Substitutions in a minibinder against a bacterial CENP-V/GFA domain-containing protein

The target sequence is: MTIDTTGKYWVGTHPLDIKAYLRAYVEGMPISAFRLAQCSCSSVDFRVEADADEGCVRRSCARCSTAHFVCDSEEYSAEAELKPWRCKCRSDQANIGVGFSLHDSGDVRWLYVGLRCRKCGTLGCIADWQVKYAPSGHLQDAV

The starting binder, 78 residues long, is: QNFFNDISDEEEERFIRRFLEYSAEHGDEGFDDFYQFQVAYYGYSRANNLFRWLYHQGILSEAQKERWIELYYQRERR

The two are predicted to dock like this:
């Protein structure tokens, strides 16, 4: 698992490279937990829609089409204007990983939704948002 | 289009030039106002991705880095 950092966008060869990317991407707030999104059908490949300003991300499994709002996204979906994500290489499929900054209590302080393009491996963060309520540790199981 | 910013390479380049011009003329003074103008112009997500890029490229001064981090994490999700 190796990230190529020589270009404007970093490139990973493995879905778990999203974790290392997010740790480098985020400054001033440490990521202490990470979860790779996996569909109930075991696929790790998704089409993605997001509204980064509202903090809302929806994944649709590329294998079985099952849709899922990432973490607490559904609570904000009524105001969100979701836009489909597409890579510069024009692929619309990605791996998804979520990095969490946690309070000492284990509640989520901040979360970061990272992608790795399935075709070209380009890494990036599509959305991130604060979680102000508690309890919120269960969001780590809702990726 | 764009993977994470939805901003063209041309617009990104113009932003960088505006920042460098601001910084050359004012140093760190008025950084909050400069930041807020970019947020108003680009929206919260796009503007902060541009500042994060400046951060990682080493273009922000130490004072600007610290202030940007404070401004970024002050945002409430409604």
């Amino acid at each position: 698992m190796t990230i190529d950092t020589t270009g404007k966008y970093w490139v990973g060869t493995h879905p778990l490279d999203i974790k290392a990317y997010l740790r480098a991407y985020v400054e001033g707030m440490p990521i202490s937990a990470f979860r790779l999104a996996q569909c109930s059908c075991s696929s790790v490949d998704f089409r993605v829609e997001a509204d980064a300003d509202e903090g809302c991300v929806r994944r649709s499994c590329a294998r079985c089409s099952t849709a899922h709002f990432v973490c607490d996204s559904e609570e904000y979906s009524a105001e969100a204007e979701l836009k489909p994500w597409r890579c510069k290489c024009r692929s619309d499929q990605a791996n998804i990983g979520v990095g969490f900054s946690l309070h000492d209590s284990g509640d989520v302080r901040w979360l970061y939704v990272g992608l790795r393009c399935r075709k070209c491996g380009t890494l990036g963060c599509i959305a991130d948002w604060q979680v102000k309520y508690a309890p919120s540790g269960h969001l780590q199981d809702a990726v | 289009q764009n993977f994470f910013n939805d901003i063209s390479d041309e617009e990104e380049e113009r932003f960088i030039r505006r920042f460098l011009e601001y910084s050359a003329e004012h140093g760190d003074e008025g950084f909050d106002d400069f930041y807020q103008f970019q947020v108003a112009y680009y929206g919260y997500s796009r503007a902060n991705n541009l500042f994060r890029w400046l951060y990682h490229q080493g273009i922000l001064s130490e004072a600007q880095k610290e202030r940007w981090i404070e401004l970024y994490y002050q945002r409430e999700r409604r």

The site on the target spans strands bearing W110, L123 and D128, a helix and loop around Y25 and E27, and loops around D53 and W85. The binder meets it mainly with its third and fourth helices and its two end loops. Everything said here about structure and binding comes from computed predictions, not measurements. Each mutant is compared with the parent, the best design so far, and its substitutions are kept only if it outperforms that parent. Substituted positions always belong to the binder.

We begin with R to K at position 75, in the C-terminal loop, where the arginine hydrogen-bonds to the backbone of target D53. The mutant is level with the parent in silico. The lysine lies against target W110 and makes a salt bridge and a backbone hydrogen bond with D128, apparently an even trade.

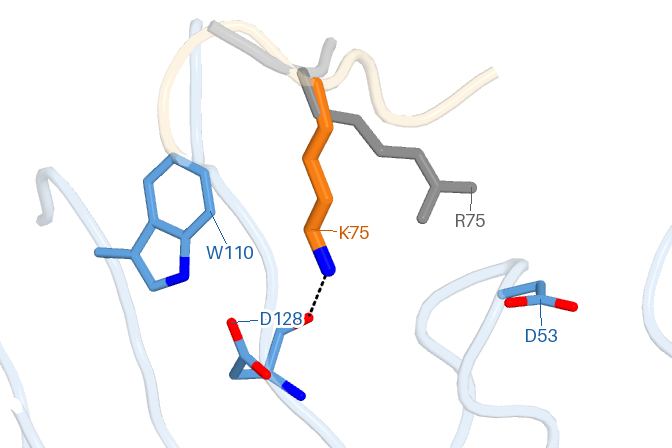
R to K at position 75 near target D53, W110 and D128, with the old side chain gray, the new one orange and target residues blue. Throughout, dashed lines are the polar contacts of just the one model drawn; the text goes by what most predictions agree on, which may be fewer bonds.

In the N-terminal loop, F to I at position 3 replaces a ring that rests on target W85, T122, L123 and G124. Predicted binding is unchanged. Isoleucine keeps only W85, which suggests that the wider contact contributes little.

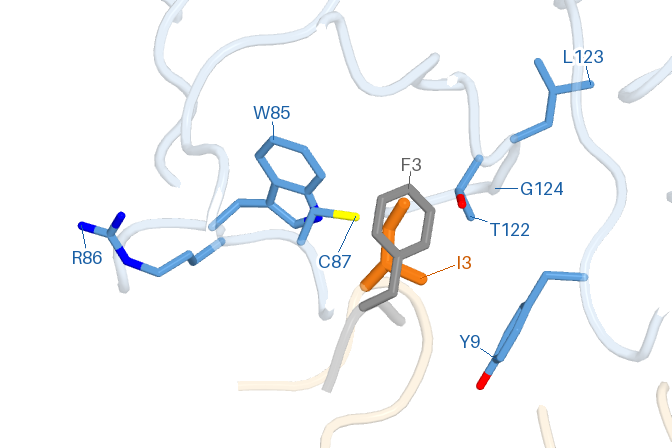
F to I at position 3, with target W85, T122, L123 and G124.

R to K at position 78 alters the last residue, which forms a salt bridge with target E54. The mutant ties with the parent in silico. Lysine only grazes target E54 and Y76, so this terminal ion pair seems dispensable.

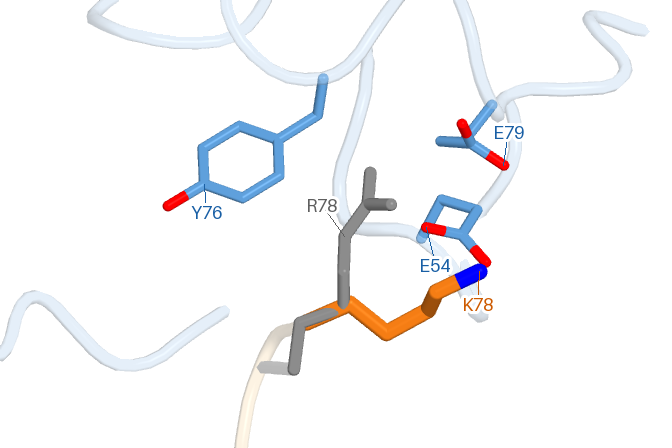
R to K at position 78, with target E54, Y76 and E79.

In helix 3, N to V at position 49 removes an amide that only brushes target Y25. The result is a comparable predicted binder. Valine finds no lasting partner, but there was probably little to lose.

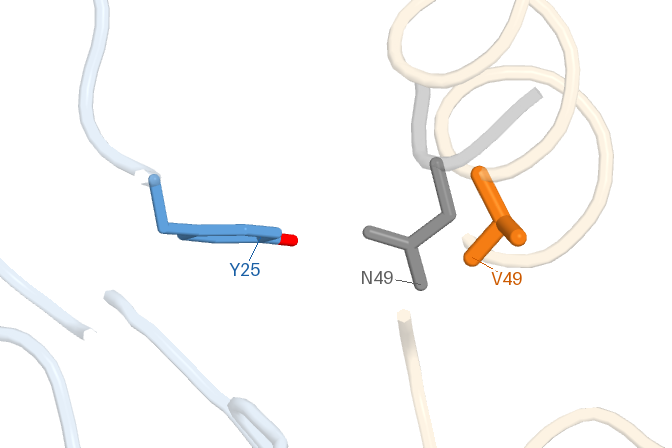
N to V at position 49, with target Y25.

F to L at position 3 again replaces the ring lying on target W85 and T122 through G124. It makes no appreciable difference in silico. Leucine touches only target T122, another sign that this position needs no aromatic ring.

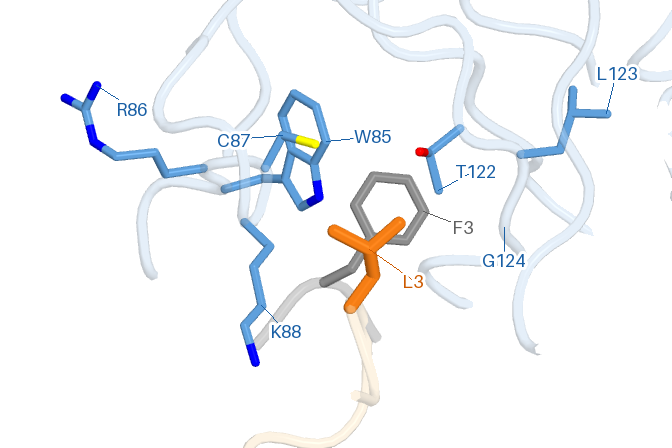
F to L at position 3, with target W85 through K88 and T122 through G124.

E to T at position 76 takes away the C-terminal loop's salt bridge to target K132. Predicted binding holds steady. Threonine simply leans on that lysine; ion pairs on flexible loops often gain little over contact with water, which may apply here.

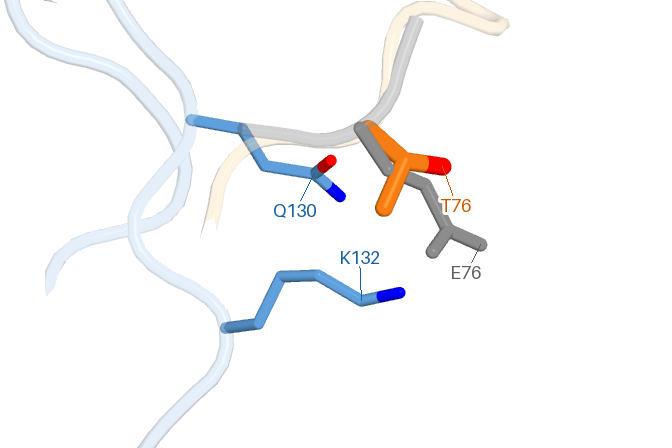
E to T at position 76, with target Q130 and K132.

One mutant combines H to F at position 56 with Y to E at position 72. The histidine, in helix 3, contacts target Y25 and E27 and hydrogen-bonds to the Y25 backbone. The tyrosine, in helix 4, rests on target W110 and hydrogen-bonds to D128. This mutant is a far poorer predicted binder, and no reliable arrangement of the complex emerges. Phenylalanine cannot supply the histidine's hydrogen bond, and glutamate would bring negative charge near target D128. Either could be responsible, since they change together.

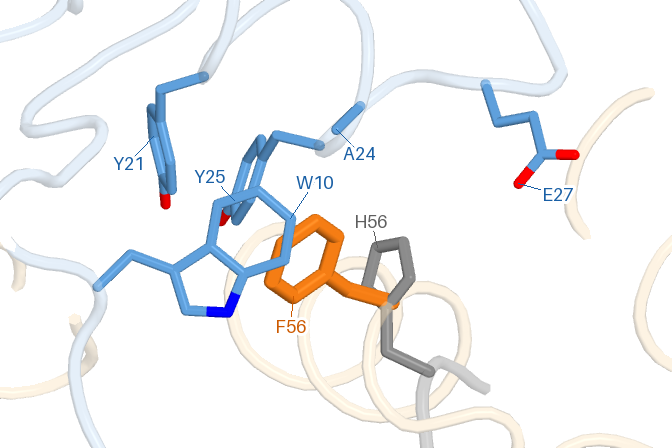
H to F at position 56, with target Y21, A24, Y25 and E27.

S to T at position 45 adds a methyl group to a helix 3 residue that sits against target A52 and hydrogen-bonds to D53 through its own backbone. The mutant matches the parent in silico. Threonine retains both partners, so there seems to be room for the extra bulk.

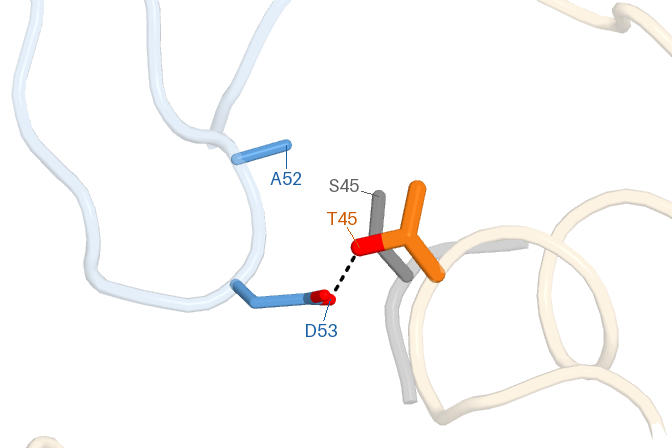
S to T at position 45, with target A52 and D53.

Y to R at position 72 replaces, on its own, the tyrosine that touches target W110 and hydrogen-bonds to D128. The mutant outperforms the parent in silico and takes its place. Arginine gives up the W110 contact but forms a salt bridge with target D128, while binder R52 and W68 gain contacts with target E27. Complementary charge is the likely benefit, consistent with the poor showing of the double mutant that had glutamate here.

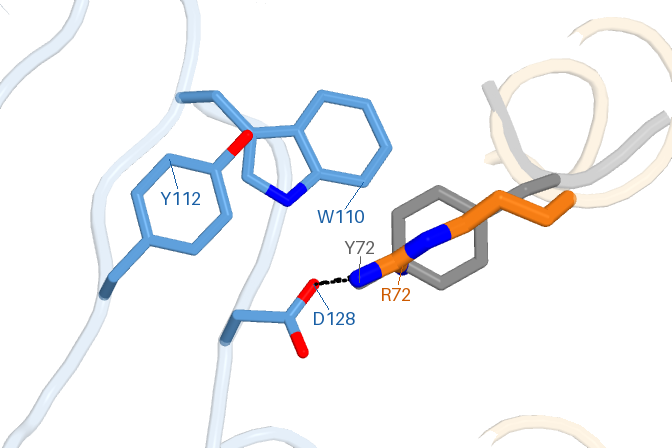
Y to R at position 72, with target W110, Y112 and D128.

Y to W at position 44 enlarges a helix 3 residue that hardly reaches target D53 and W110. This is a better predicted binder, and it becomes the parent, with R72 retained. Tryptophan lies against target W110 and D128, and its backbone hydrogen-bonds to D53. The larger ring plausibly fills space that tyrosine left open and covers the aromatic surface R72 does not touch.

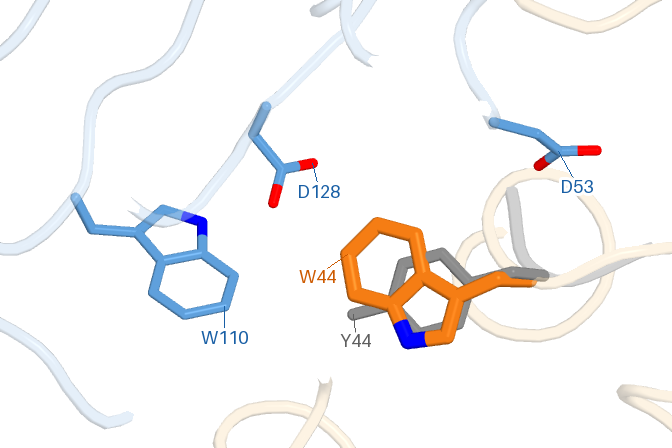
Y to W at position 44, with target D53, W110 and D128.

F to L at position 4 shrinks a loop residue nestled among target W85, L115, L123, G124 and I126. The two designs are on a par in silico. Leucine keeps only W85, and the contacts do not explain why losing so much packing costs so little.

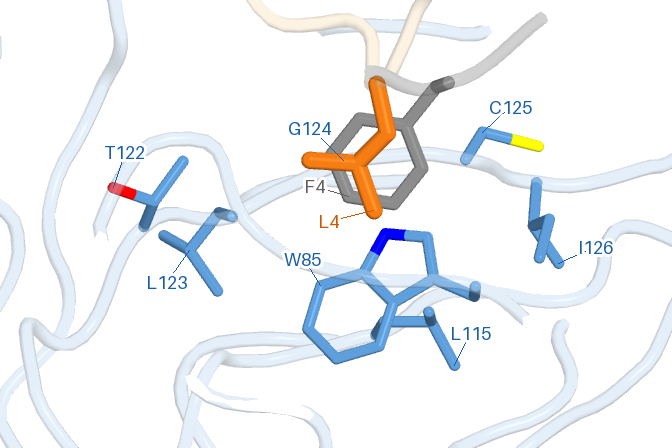
F to L at position 4, with target W85, L115 and T122 through I126.

F to R at position 3 puts a charge in place of the ring, which in this parent lies on target C87 and K88. Predicted binding stays about the same. Arginine makes no persistent contact, reinforcing the impression that this side chain matters little.

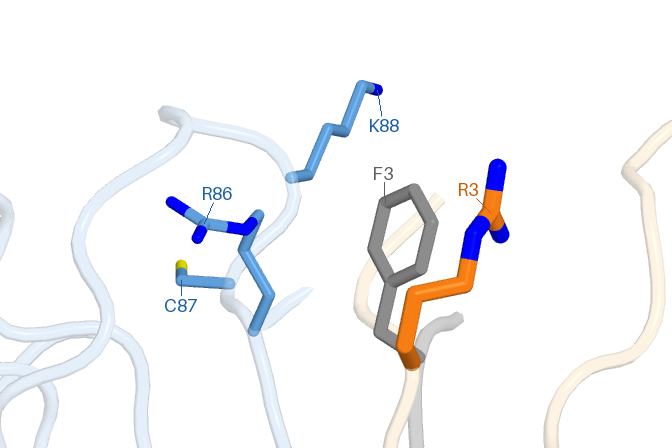
F to R at position 3, with target R86, C87 and K88.

Q to M at position 1 and N to M at position 5 together replace loop residues with no regular target partners. The mutant neither outperforms nor underperforms in silico. Binder M1 settles against target W10, Y21, A24 and Y25, and binder N2 and F3 also find new partners, while M5 stays free. The N-terminus seems able to lie elsewhere without net gain.

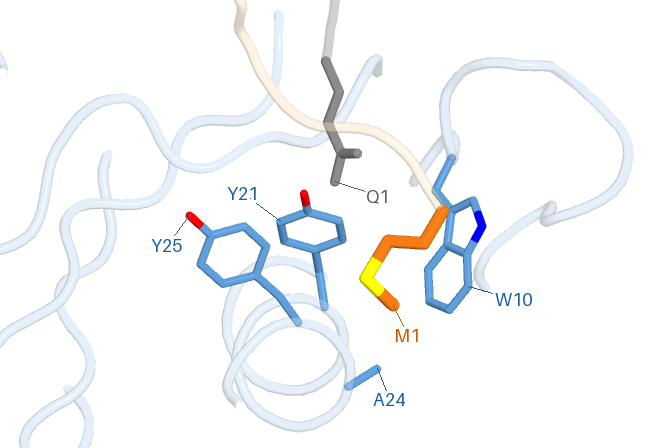
Q to M at position 1, with the old binder overlaid on the new pose, near target W10, Y21, A24 and Y25.

W to R at position 44 exchanges the ring that covers target W110 and D128, at a residue whose backbone bonds to D53. The mutant underperforms in silico. Arginine merely skims target D53, and salt bridges gained elsewhere do not compensate. Although there are acidic residues nearby, this position appears to need a broad ring more than a positive charge.

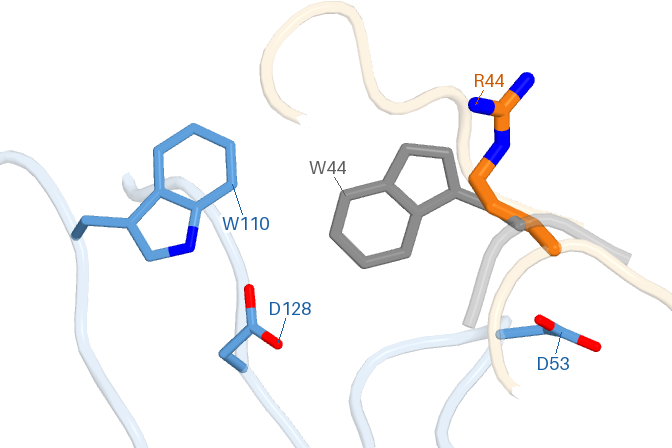
W to R at position 44, with target D53, W110 and D128.

I to V at position 69 trims a helix 4 side chain resting on target E27 and G28. The outcome is an equivalent predicted binder. Valine keeps E27 and loses G28, while binder R72 gains a salt bridge with target E27, perhaps offsetting a small loss.

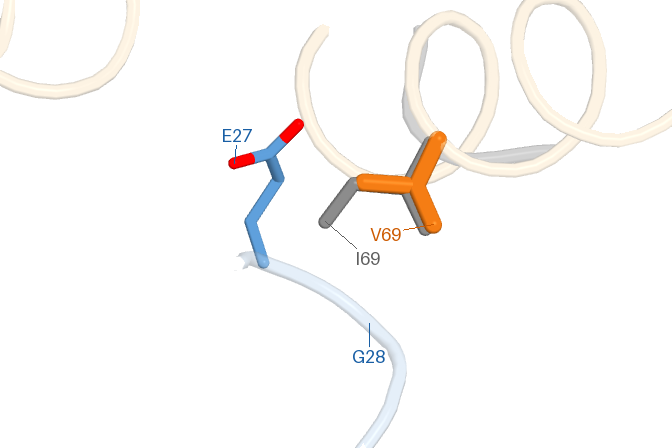
I to V at position 69, with target E27 and G28.

F to Q at position 3 comes with R to N at position 77. The phenylalanine touches target C87 and K88; the arginine pairs with target D72, hydrogen-bonds to the G55 backbone and lies along Y76 and W129. In silico, the mutant keeps pace with the parent. Glutamine contacts target Y9, K88 and T122, whereas asparagine only grazes K132. Binder R77 may matter less than its contacts suggest, although compensation by Q3 cannot be excluded.

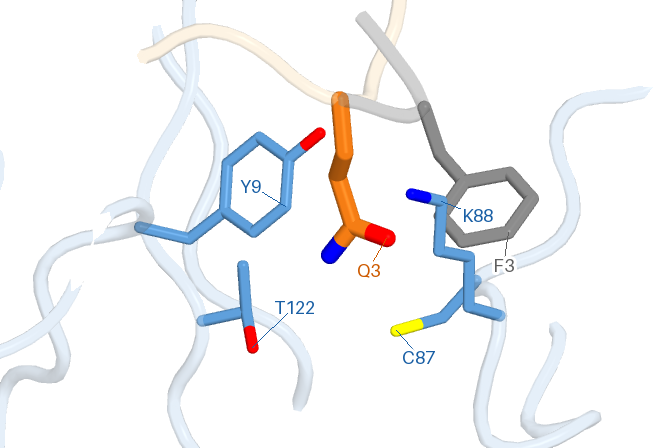
F to Q at position 3, with the old binder overlaid on the new pose, near target Y9, C87, K88 and T122.

D to E at position 6, in the N-terminal loop, is paired with Q to A at position 74, in helix 4. Neither original residue holds a contact with the target. The mutant is a better predicted binder, and both substitutions pass into the new parent. Glutamate lies against target Y9, hydrogen-bonds to it and forms a salt bridge with K88. Binder Q1 now touches target R86, and the backbone of binder N2 pairs with those of target P84 and R86. The longer acid may help moor the loop, but alanine, though it makes no contact, could contribute by favoring the helix. Their effects cannot be separated.

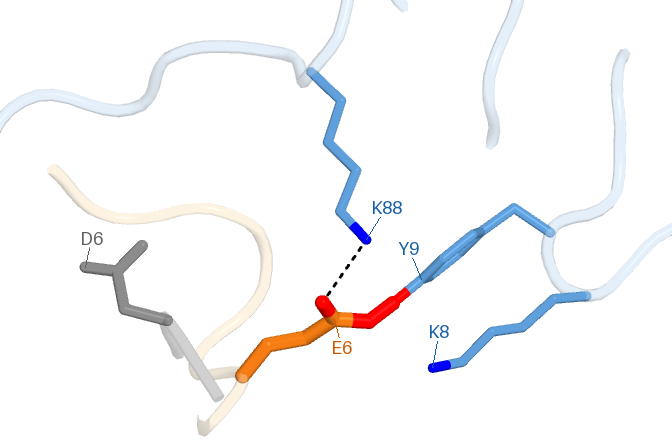
D to E at position 6, with target K8, Y9 and K88.

N to Q at position 49 lengthens an amide that, in this parent, hydrogen-bonds to target Y25. The substitution yields a poorer predicted binder. Glutamine loses that bond and only brushes target C125, and binder Q1 and N2 let go of target P84 and R86. The longer side chain may fit badly here; valine was tolerated, but in a parent where the asparagine hardly touched Y25.

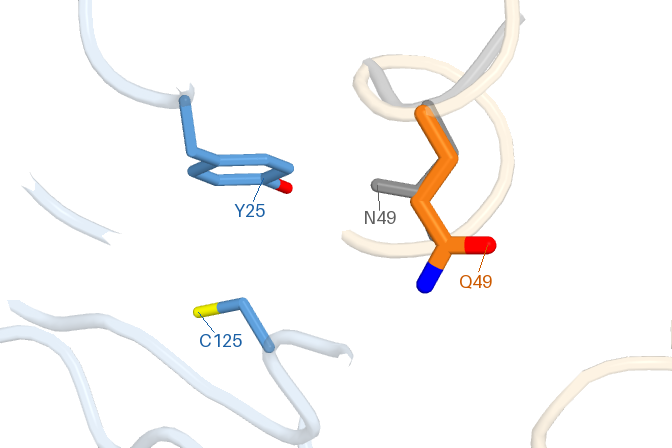
N to Q at position 49, with target Y25 and C125.

F to Y at position 4 adds a hydroxyl to the ring seated among target W85, L115 and L123 through I126. The mutant underperforms the parent in silico. Tyrosine keeps only a glancing contact with W85, and the target contacts of binder Q1 and N2 disappear. Since leucine was tolerated in an earlier parent, the likely problem is extra length or polarity in a hydrophobic patch.

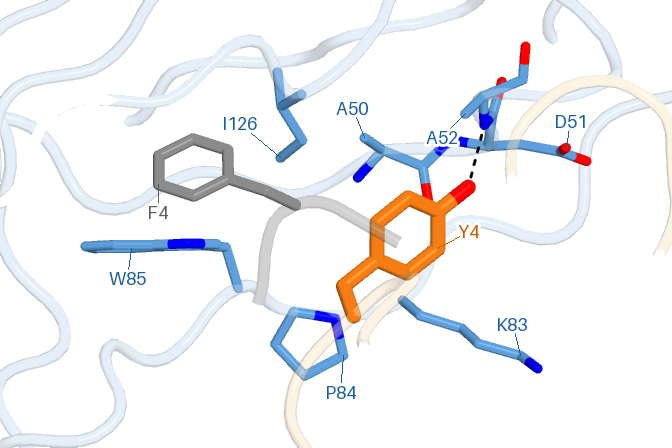
F to Y at position 4, with the old binder overlaid on the new pose, near target A52, P84, W85 and I126.

The best design overall carries D to E at position 6, Y to W at position 44, Y to R at position 72 and Q to A at position 74. It is a far better predicted binder than the start, with a confidently modelled interface.

Its sequence is: QNFFNEISDEEEERFIRRFLEYSAEHGDEGFDDFYQFQVAYYGWSRANNLFRWLYHQGILSEAQKERWIELRYARERR

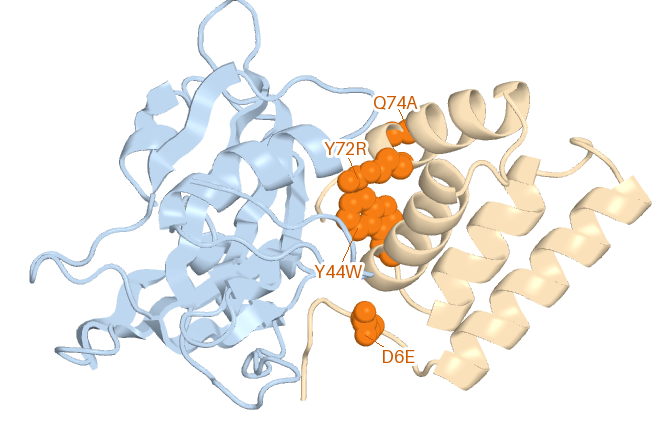
The final complex, with the target pale blue, the binder pale orange and side chains that differ from the start as orange spheres.

The predictions favor a binder that addresses target W110 and D128 with two kinds of side chain: a broad ring at position 44, where tryptophan beats tyrosine and arginine, and a positive charge at position 72. At the N-terminus, they favor a nonpolar residue at position 4 and glutamate at position 6 reaching target Y9 and K88, though the glutamate is tested only alongside alanine at position 74. Asparagine at position 49 suits target Y25. Binder R52, Y55, H56 and Y73 also line the target's Y25 to M29 stretch, but none is varied alone.

Position 3 accepts varied chemistry, and positions 45, 69, 75, 76 and 78 tolerate the substitutions tried. The predictions argue against arginine at position 44, glutamine at position 49, tyrosine at position 4 and, most strongly, phenylalanine at position 56 combined with glutamate at position 72.